Mutating a minibinder against a bacterial GTPase

The target is a GTPase from an Acidobacteriota bacterium; the chain shown may be one domain of it. The binder is a 73-residue helical minibinder.

Target sequence: MFNQLLESITNKVEGTLGAIVMGMDGISIEKRLPAGDTNIEAMAAEYTSLLKASSTAAQEIGQGPLEELIVSTDSSLITIRMITPEYFLLLLLNKDGNLGRARFELKKAKHVLARELVI
Starting binder sequence: QALNLPPDELREIIKAAFAGQEELKSASPEVRRAAIDVLEQIAGAEGDTPEEEEELRRVRTLARILIEKLENQ

Here is the predicted structure of the unmutated complex.
Amino acid sequence: MFNQLLESITNKVEGTLGAIVMGMDGISIEKRLPAGDTNIEAMAAEYTSLLKASSTAAQEIGQGPLEELIVSTDSSLITIRMITPEYFLLLLLNKDGNLGRARFELKKAKHVLARELVI
Amino acid sequence: QALNLPPDELREIIKAAFAGQEELKSASPEVRRAAIDVLEQIAGAEGDTPEEEEELRRVRTLARILIEKLENQ
């Protein structure tokens, strides 16, 4: 279920280096690394603080809940979509990766994953 | 109830189980069944207060997710 969804995303989005579904408490639910051995769990966990700060800032200025965060570095693109307030989906791309397709696929995946994580 | 532990401790058990999920998936059927039995007890946990019940709702959801992952081996 989670692994099939991550497999679909990583196959559809050119330039994908890895994908992970993680809780804001650092619990890794599912991950996929199509190539390589990046420690995507440790990387994603570092972003929980940034996601919390960004969510707080958005709420303080009346902009509503955070939906996504995009980080561009010299070597990579990271796109993160909130599934629920407690869970997020992170996709790691190389610099040549298709960010537009990534954002589209993550938005679709959010709706599927939210149903699985709401109980 | 099945496990009489605080929500914090149940969350740590769940976190540890997720960290070891690949080992549990490849374990013997007896070990997987034992893990599932513990997870089912966690999935049945109830709080004594509204605050505990809210914390336990997330813990129960994670337990059910991991049970499904282990049963689909």
């Amino acid at each position: 279920m989670f692994n099939q969804l991550l497999e679909s995303i990583t196959n559809k989005v050119e330039g994908t280096l890895g994908a992970i579904v993680m809780g804001m408490d650092g619990i890794s639910i599912e991950k996929r690394l199509p190539a390589g051995d990046t420690n995507i769990e440790a990387m994603a966990a570092e972003y929980t603080s940034l996601l919390k700060a960004s969510s707080t800032a958005a709420q303080e200025i009346g902009q509503g809940p955070l939906e996504e965060l995009i980080v561009s570095t010299d070597s990579s693109l990271i796109t993160i979509r909130m599934i629920t307030p407690e869970y997020f989906l992170l996709l790691l791309l190389n610099k040549d990766g298709n960010l537009g397709r990534a954002r589209f696929e993550l938005k679709k995946a959010k709706h599927v994953l939210a149903r699985e994580l709401v109980i | 109830q099945a496990l009489n532990l605080p929500p914090d401790e149940l969350r740590e058990i769940i976190k540890a189980a997720f960290a070891g999920q690949e080992e549990l998936k490849s374990a013997s059927p007896e070990v997987r069944r034992a893990a599932i039995d513990v997870l089912e007890q966690i999935a049945g946990a109830e709080g004594d207060t509204p605050e505990e019940e809210e914390e336990l709702r997330r813990v129960r959801t994670l337990a059910r997710i991991l049970i499904e992952k282990l049963e689909n081996q």

The modelled site on the target is a greasy patch with an acidic rim. Ile27 and Ile29 lie on a strand beside Glu30, Tyr87 is on a neighbouring strand, and Phe2, Leu117 and Ile119 add more hydrophobic surface. Asp25 and Glu86 sit in loops. The binder covers this site with helices 1 and 3. From helix 1, its Phe18 rests on Ile27 and Ile29; from helix 3, its Leu62 reaches Ile29 and Tyr87, its Ile65 meets Phe2, and its Lys69 pairs with Glu30.

Nothing here was measured in a laboratory: the structures are computed, and each effect is called from a structure prediction model's interface score. Every mutant is built on the baseline, the best design so far, and replaces it only if it is predicted to bind better.

What happens when two basic residues become hydrophobic, with Lys15 to Ile on helix 1 and Arg58 to Met on helix 3?
Result: The mutant is predicted to impair binding, so the baseline stays. In the baseline, the binder's Lys15 lies against target Ile27, and its Arg58 forms a salt bridge with Glu86. Met has no charge to offer Glu86, which may explain part of the loss. The mutant's own placement is too uncertain to read new contacts.

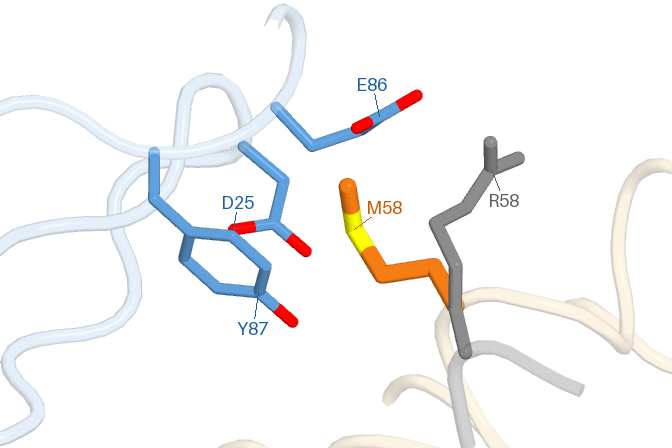
Binder mutation Arg58 to Met near target Asp25, Glu86 and Tyr87, with the old side chain gray, the new one orange and the target's residues blue. In every panel, a dashed line is a polar contact in that particular model; the discussion ignores those that don't recur across predictions.

Can helix 1 take Arg11 to Lys while helix 3 takes Leu62 to Glu?
Result: Binding is predicted to get worse, and the baseline is kept. Arg11 makes only marginal contact with target Asp25 and Ile27, whereas Leu62 sits on Ile29 and Tyr87. Glu would put a negative charge on that greasy surface, a likely problem, though the model does not settle on a pose for the mutant.

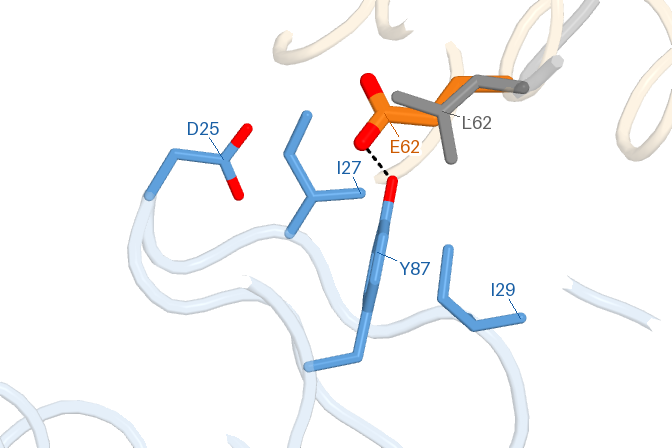
Binder mutation Leu62 to Glu, with target Asp25, Ile27, Ile29 and Tyr87.

How does helix 1 fare with Phe18 to Lys and Gln21 to Ser?
Result: This mutant, too, is predicted to impair binding; the baseline does not change. Phe18 covers target Ile27 and Ile29, and the Gln21 side chain hydrogen-bonds to the backbone of Ile29. Lys is a charged replacement for an aromatic ring, and Ser is shorter than Gln, so both contacts are probably weakened. No reliable new contacts can be listed.

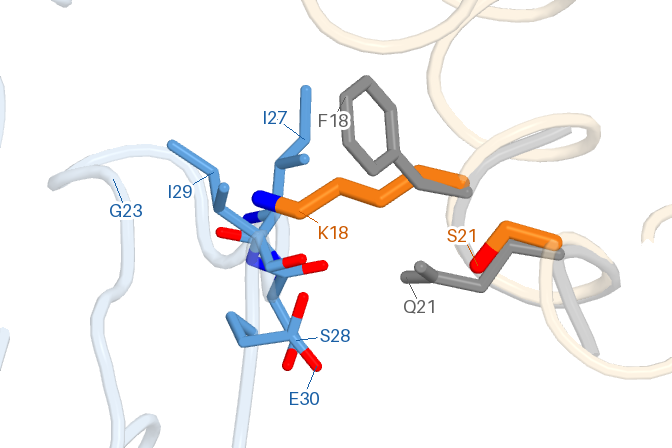
Binder mutations Phe18 to Lys and Gln21 to Ser, laid onto the earlier design's pose, with target Gly23, Ile27, Ser28, Ile29 and Glu30.

What if Phe18 becomes Arg, alongside Leu66 to Ile on helix 3?
Result: Predicted binding is impaired, and the baseline carries on. Leu66 has no steady contact with the target, while Phe18 sits on Ile27 and Ile29. A charged Arg is a poor match for two isoleucines, which plausibly matters here, but the pair was tested together and its pose is unclear.

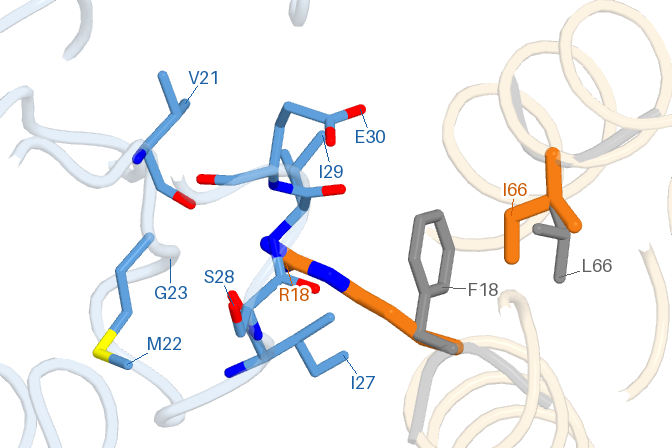
Binder mutations Phe18 to Arg and Leu66 to Ile, laid onto the earlier design's pose, with target Gly23, Ile27, Ser28, Ile29 and Glu30 among the residues drawn.

Do branched aliphatic side chains work in both places, with Phe18 to Ile and Leu62 to Ile?
Result: No, the mutant is predicted to impair binding, and the baseline remains. Both positions stay hydrophobic, so polarity cannot be the reason. Ile is smaller than Phe, and some cover over target Ile27 and Ile29 may be lost at position 18. The contacts alone do not explain the result, because the new interface is not clearly resolved.

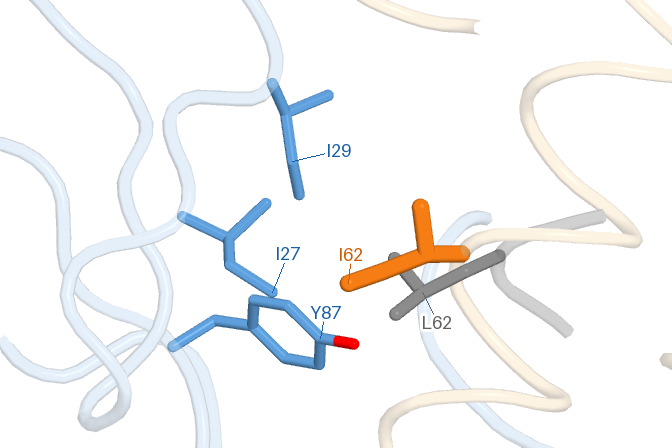
Binder mutation Leu62 to Ile, with target Ile27, Ile29 and Tyr87.

Can helix 3 do with less, taking Leu62 to Ala and Lys69 to Met?
Result: Binding is predicted to suffer, so this mutant is set aside. Leu62 touches target Ile29 and Tyr87; Lys69 hydrogen-bonds to the backbone of Ile29 and forms a salt bridge with Glu30. Ala offers less surface and Met carries no charge, so each mutation could cost something. Which costs more cannot be told.

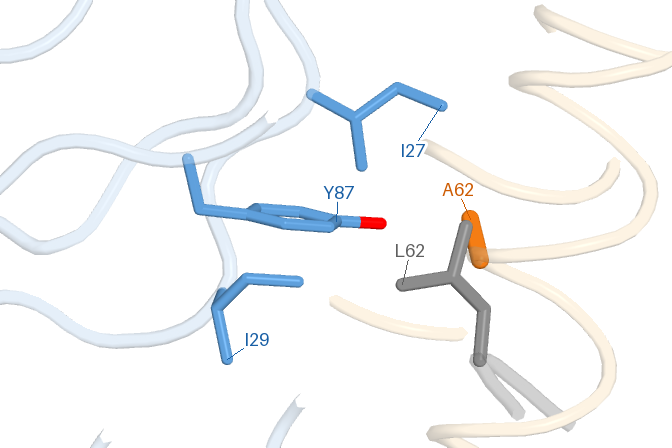
Binder mutation Leu62 to Ala, with target Ile27, Ile29 and Tyr87.

What do Phe18 to Asn and Gln21 to Lys do to helix 1?
Result: They are predicted to impair binding, and the baseline holds. Asn is small and polar where Phe18 had covered target Ile27 and Ile29, a probable mismatch. Lys replaces the Gln21 side chain that hydrogen-bonds to the backbone of Ile29, and the model gives no dependable view of what it does instead.

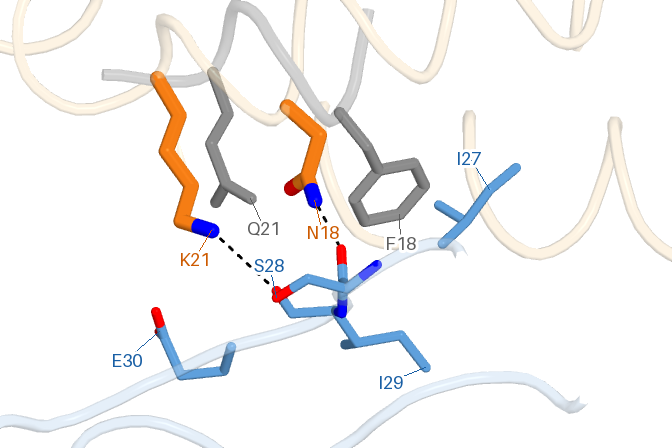
Binder mutations Phe18 to Asn and Gln21 to Lys, with target Ile27, Ser28, Ile29 and Glu30.

Does more bulk on helix 3 help, with Thr61 to Met and Leu62 to Phe?
Result: The mutant is predicted to impair binding; the baseline is unchanged. Thr61 rests on target Leu117 and Ile119, and Leu62 on Ile29 and Tyr87. Both replacements are larger and still hydrophobic, so they may not fit the space available, but the uncertain pose leaves this unproven.

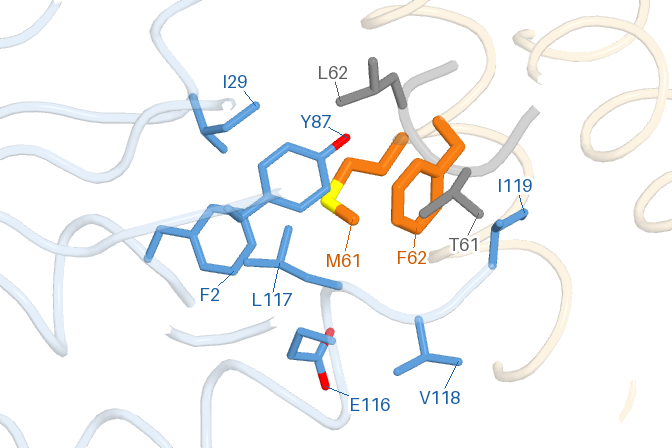
Binder mutations Thr61 to Met and Leu62 to Phe, with target Phe2, Ile29, Tyr87, Glu116, Leu117, Val118 and Ile119.

How does the interface respond to Phe18 to Val and Ile65 to Arg?
Result: Predicted binding is worse, and the baseline stays in place. Val is smaller than the Phe18 it replaces over target Ile27 and Ile29. Ile65 contacts Phe2, and a charged Arg is an unlikely substitute beside that ring. The two effects cannot be separated.

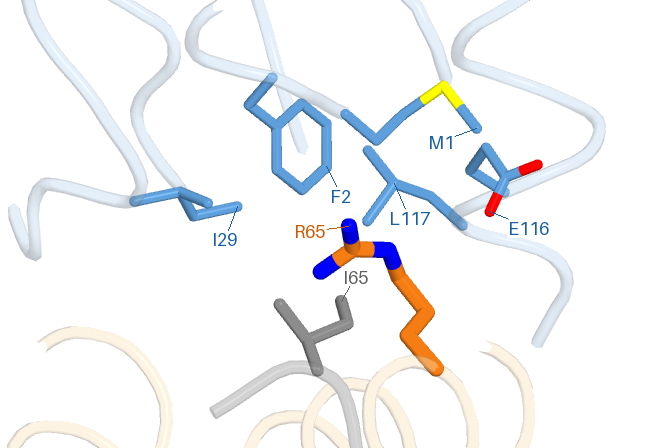
Binder mutation Ile65 to Arg, with target Met1, Phe2, Ile29, Glu116 and Leu117.

What follows from Arg11 to Asn and Thr61 to Lys?
Result: Predicted binding is about the same, which is not enough to replace the baseline. Arg11 is only lightly engaged with target Asp25 and Ile27, so changing it may cost little. Thr61 does contact Leu117 and Ile119, yet Lys there brings no clear penalty in this pairing. The new contacts are not resolved well enough to say why.

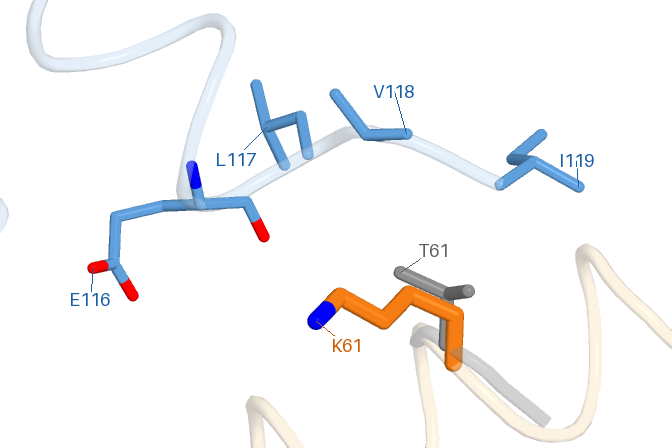
Binder mutation Thr61 to Lys, with target Glu116, Leu117, Val118 and Ile119.

What if the same stretch of helix 3 gains polar groups, with Thr61 to Asn and Leu62 to Tyr?
Result: The mutant is predicted to improve binding by a large margin and becomes the new baseline. Asn61 now hydrogen-bonds to target Tyr87 and to the backbone of Leu117 and Ile119. Tyr62 keeps contact with Ile29 and Tyr87, adds Ile27, and hydrogen-bonds to Asp25. Binder Arg11 also forms a salt bridge with Asp25. Tyr probably suits this spot because it is both aromatic and able to hydrogen-bond, but the two mutations share the credit.

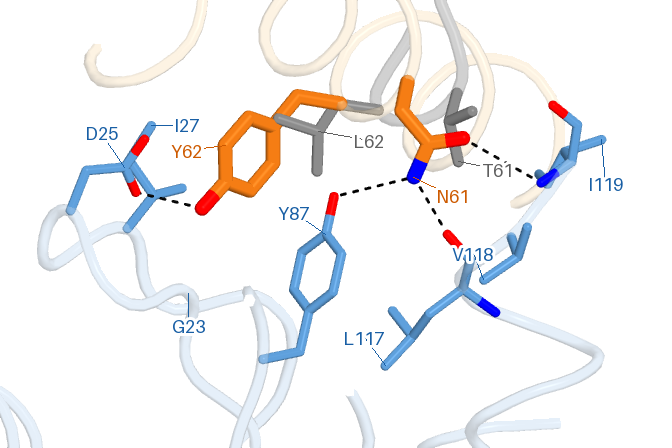
Binder mutations Thr61 to Asn and Leu62 to Tyr, with target Gly23, Asp25, Ile27, Tyr87, Leu117, Val118 and Ile119.

Starting from that baseline, how do Ile14 to Tyr and Asn61 to Leu fare?
Result: They are predicted to impair binding severely, so Ile14 and Asn61 are retained. Ile14 only grazes target Ile27. Asn61 holds the hydrogen bonds to Tyr87 and to the backbone of Leu117 and Ile119, and the Leu side chain cannot form them. That is a likely contributor, though the larger Tyr14 may add to the harm.

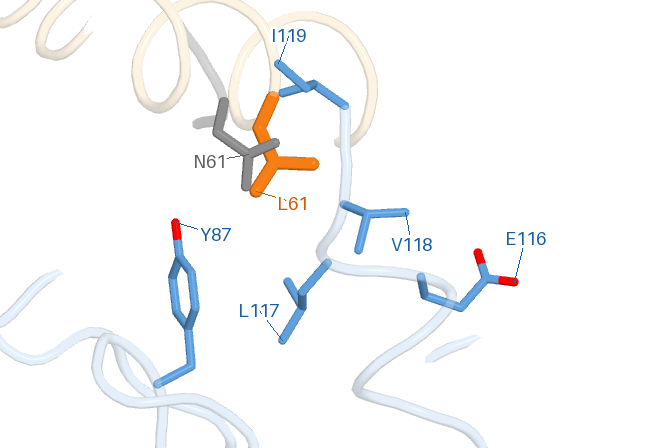
Binder mutation Asn61 to Leu, with target Tyr87, Glu116, Leu117, Val118 and Ile119.

Can Lys15 become Glu while Ile65 becomes Trp?
Result: Binding is predicted to be strongly impaired, and the baseline is kept. Lys15 lies on target Ile27, and Ile65 now touches Phe2, Ile29, Tyr87, Leu117 and Ile119. Trp is much larger than Ile and may not fit among so many neighbours, while Glu reverses a charge near an acidic rim. The model does not show which matters more.

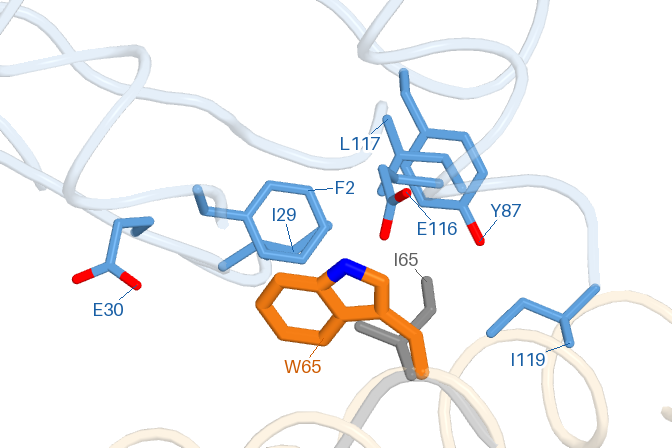
Binder mutation Ile65 to Trp, laid onto the earlier design's pose, with target Phe2, Ile29, Glu30, Tyr87, Glu116, Leu117 and Ile119.

What changes with Arg11 to Phe on helix 1 and Glu55 to Leu on helix 3?
Result: The mutant is predicted to improve binding greatly, and it becomes the baseline. Arg11 had a salt bridge with target Asp25; Phe11 gives that up but lies against both Asp25 and Ile27. Residue 55 has no steady target contact before or after. Elsewhere, binder Gln21 gains a hydrogen bond to the backbone of Ser28, Lys25 a salt bridge with Glu30, and Arg58 contact with Asp25. Phe's hydrophobic ring plausibly suits Ile27, but Leu55 may also play a part.

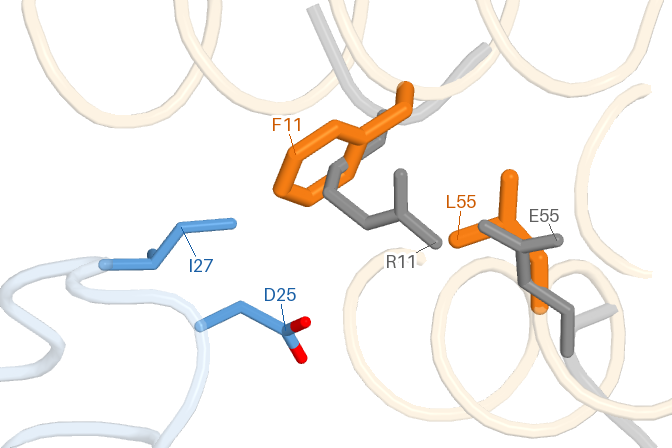
Binder mutations Arg11 to Phe and Glu55 to Leu, with target Asp25 and Ile27.

Would a larger ring at position 11, Phe11 to Trp, work together with Lys69 to Tyr?
Result: This is predicted to impair binding severely, leaving the baseline as it was. Trp11 still touches target Asp25 and Ile27, so the contacts there do not account for the drop. Lys69 had met Phe2, hydrogen-bonded to the backbone of Ile29 and paired with Glu30; Tyr69 has only a faint contact with Glu30. Losing that positive charge is a reasonable suspect. The Gln21 and Lys25 contacts gained in the previous baseline vanish as well.

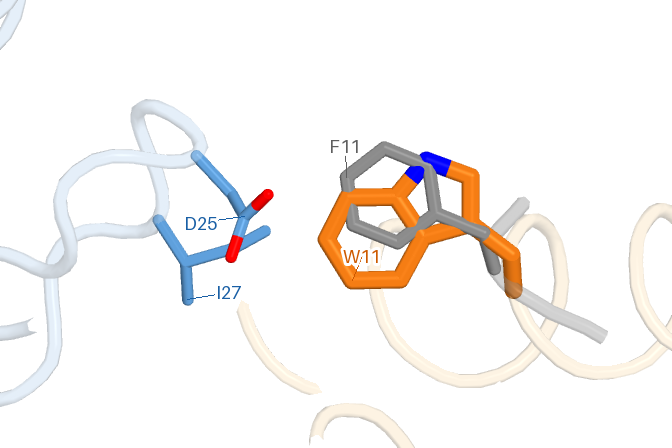
Binder mutation Phe11 to Trp, with target Asp25 and Ile27.

What if an aromatic ring leaves helix 1 and another appears on helix 3, with Phe18 to Ala and Leu66 to Phe?
Result: The mutant is predicted to improve binding, and it is the new baseline. Ala18 makes only light contact with target Ile27 and Ser28, but Phe66 now covers Ile27 and Ile29, the two residues Phe18 used to hold. Binder Ile14 also gains contact with Ile27, while Gln21 loses its hydrogen bond to the backbone of Ile29. The small Ala may leave room for the new ring, so the pair is best read as an exchange.

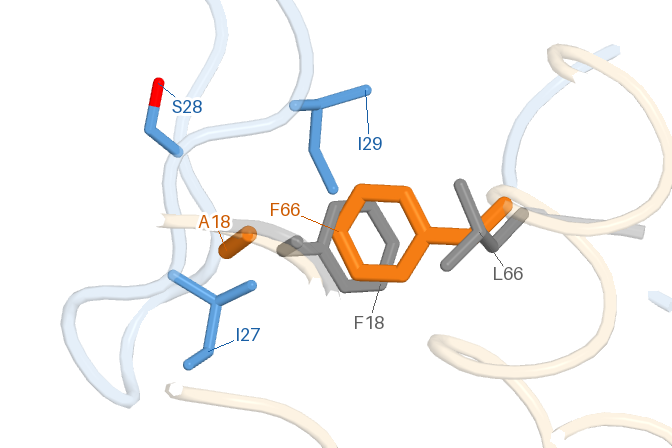
Binder mutations Phe18 to Ala and Leu66 to Phe, with target Ile27, Ser28 and Ile29.

Does helix 3 accept Arg64 to Gln and Ile65 to Phe?
Result: The mutant is predicted to impair binding by a wide margin, and the baseline stands. Arg64 is barely in contact with target Ile119, but Ile65 touches Phe2, Ile29, Tyr87 and Leu117. Phe is hydrophobic too, so its greater size is the likelier difficulty, though Gln64 cannot be ruled out.

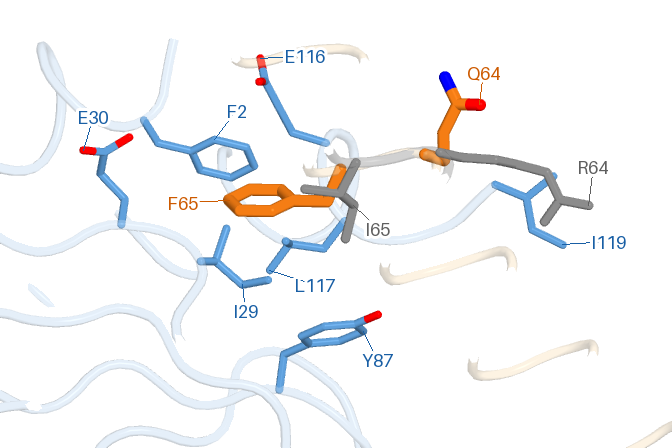
Binder mutations Arg64 to Gln and Ile65 to Phe, laid onto the earlier design's pose, with target Phe2, Ile29, Glu30, Tyr87, Glu116, Leu117 and Ile119.

The best design overall is therefore the mutant with Ala18 and Phe66, which also carries Phe11, Leu55, Asn61 and Tyr62. It is predicted to bind far better than the starting design, with a confidently modelled interface.

Final binder sequence: QALNLPPDELFEIIKAAAAGQEELKSASPEVRRAAIDVLEQIAGAEGDTPEEEELLRRVRNYARIFIEKLENQ

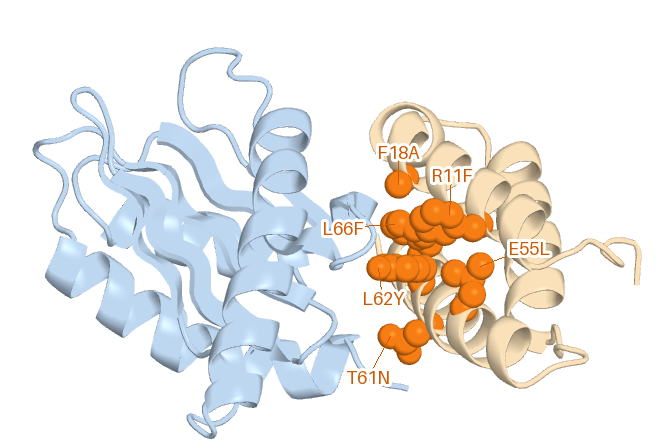
The whole final complex, with the target pale blue, the binder pale orange and the side chains that differ from the start shown as orange spheres.

What does this target want from a binder? The predictions favor an aromatic cover over Ile27 and Ile29, supplied in the final design by Tyr62 and Phe66, with Phe11 reaching Ile27 from helix 1. Position 62 seems to need more than grease: Tyr also hydrogen-bonds to Asp25, while Glu, Ile, Ala and Phe all appeared in weaker mutants. Position 18 did poorly as Lys, Arg, Ile, Asn or Val, and Ala succeeded only alongside Phe66.

Asn at position 61 suits the edge formed by Tyr87, Leu117 and Ile119, where it can hydrogen-bond. Position 65 is best left as Ile, since Arg, Trp and Phe all came with losses. The acidic rim calls for positive charge: Lys25 and Lys69 pair with Glu30, and Arg58 pairs with Asp25. Lys15 is also worth keeping, as neither Ile nor Glu did well there.

The things to avoid are charge on the greasy patch, oversized side chains at position 65, and the loss of basic residues facing the acids. Because every mutant combined two mutations, these remain predicted preferences, not isolated effects.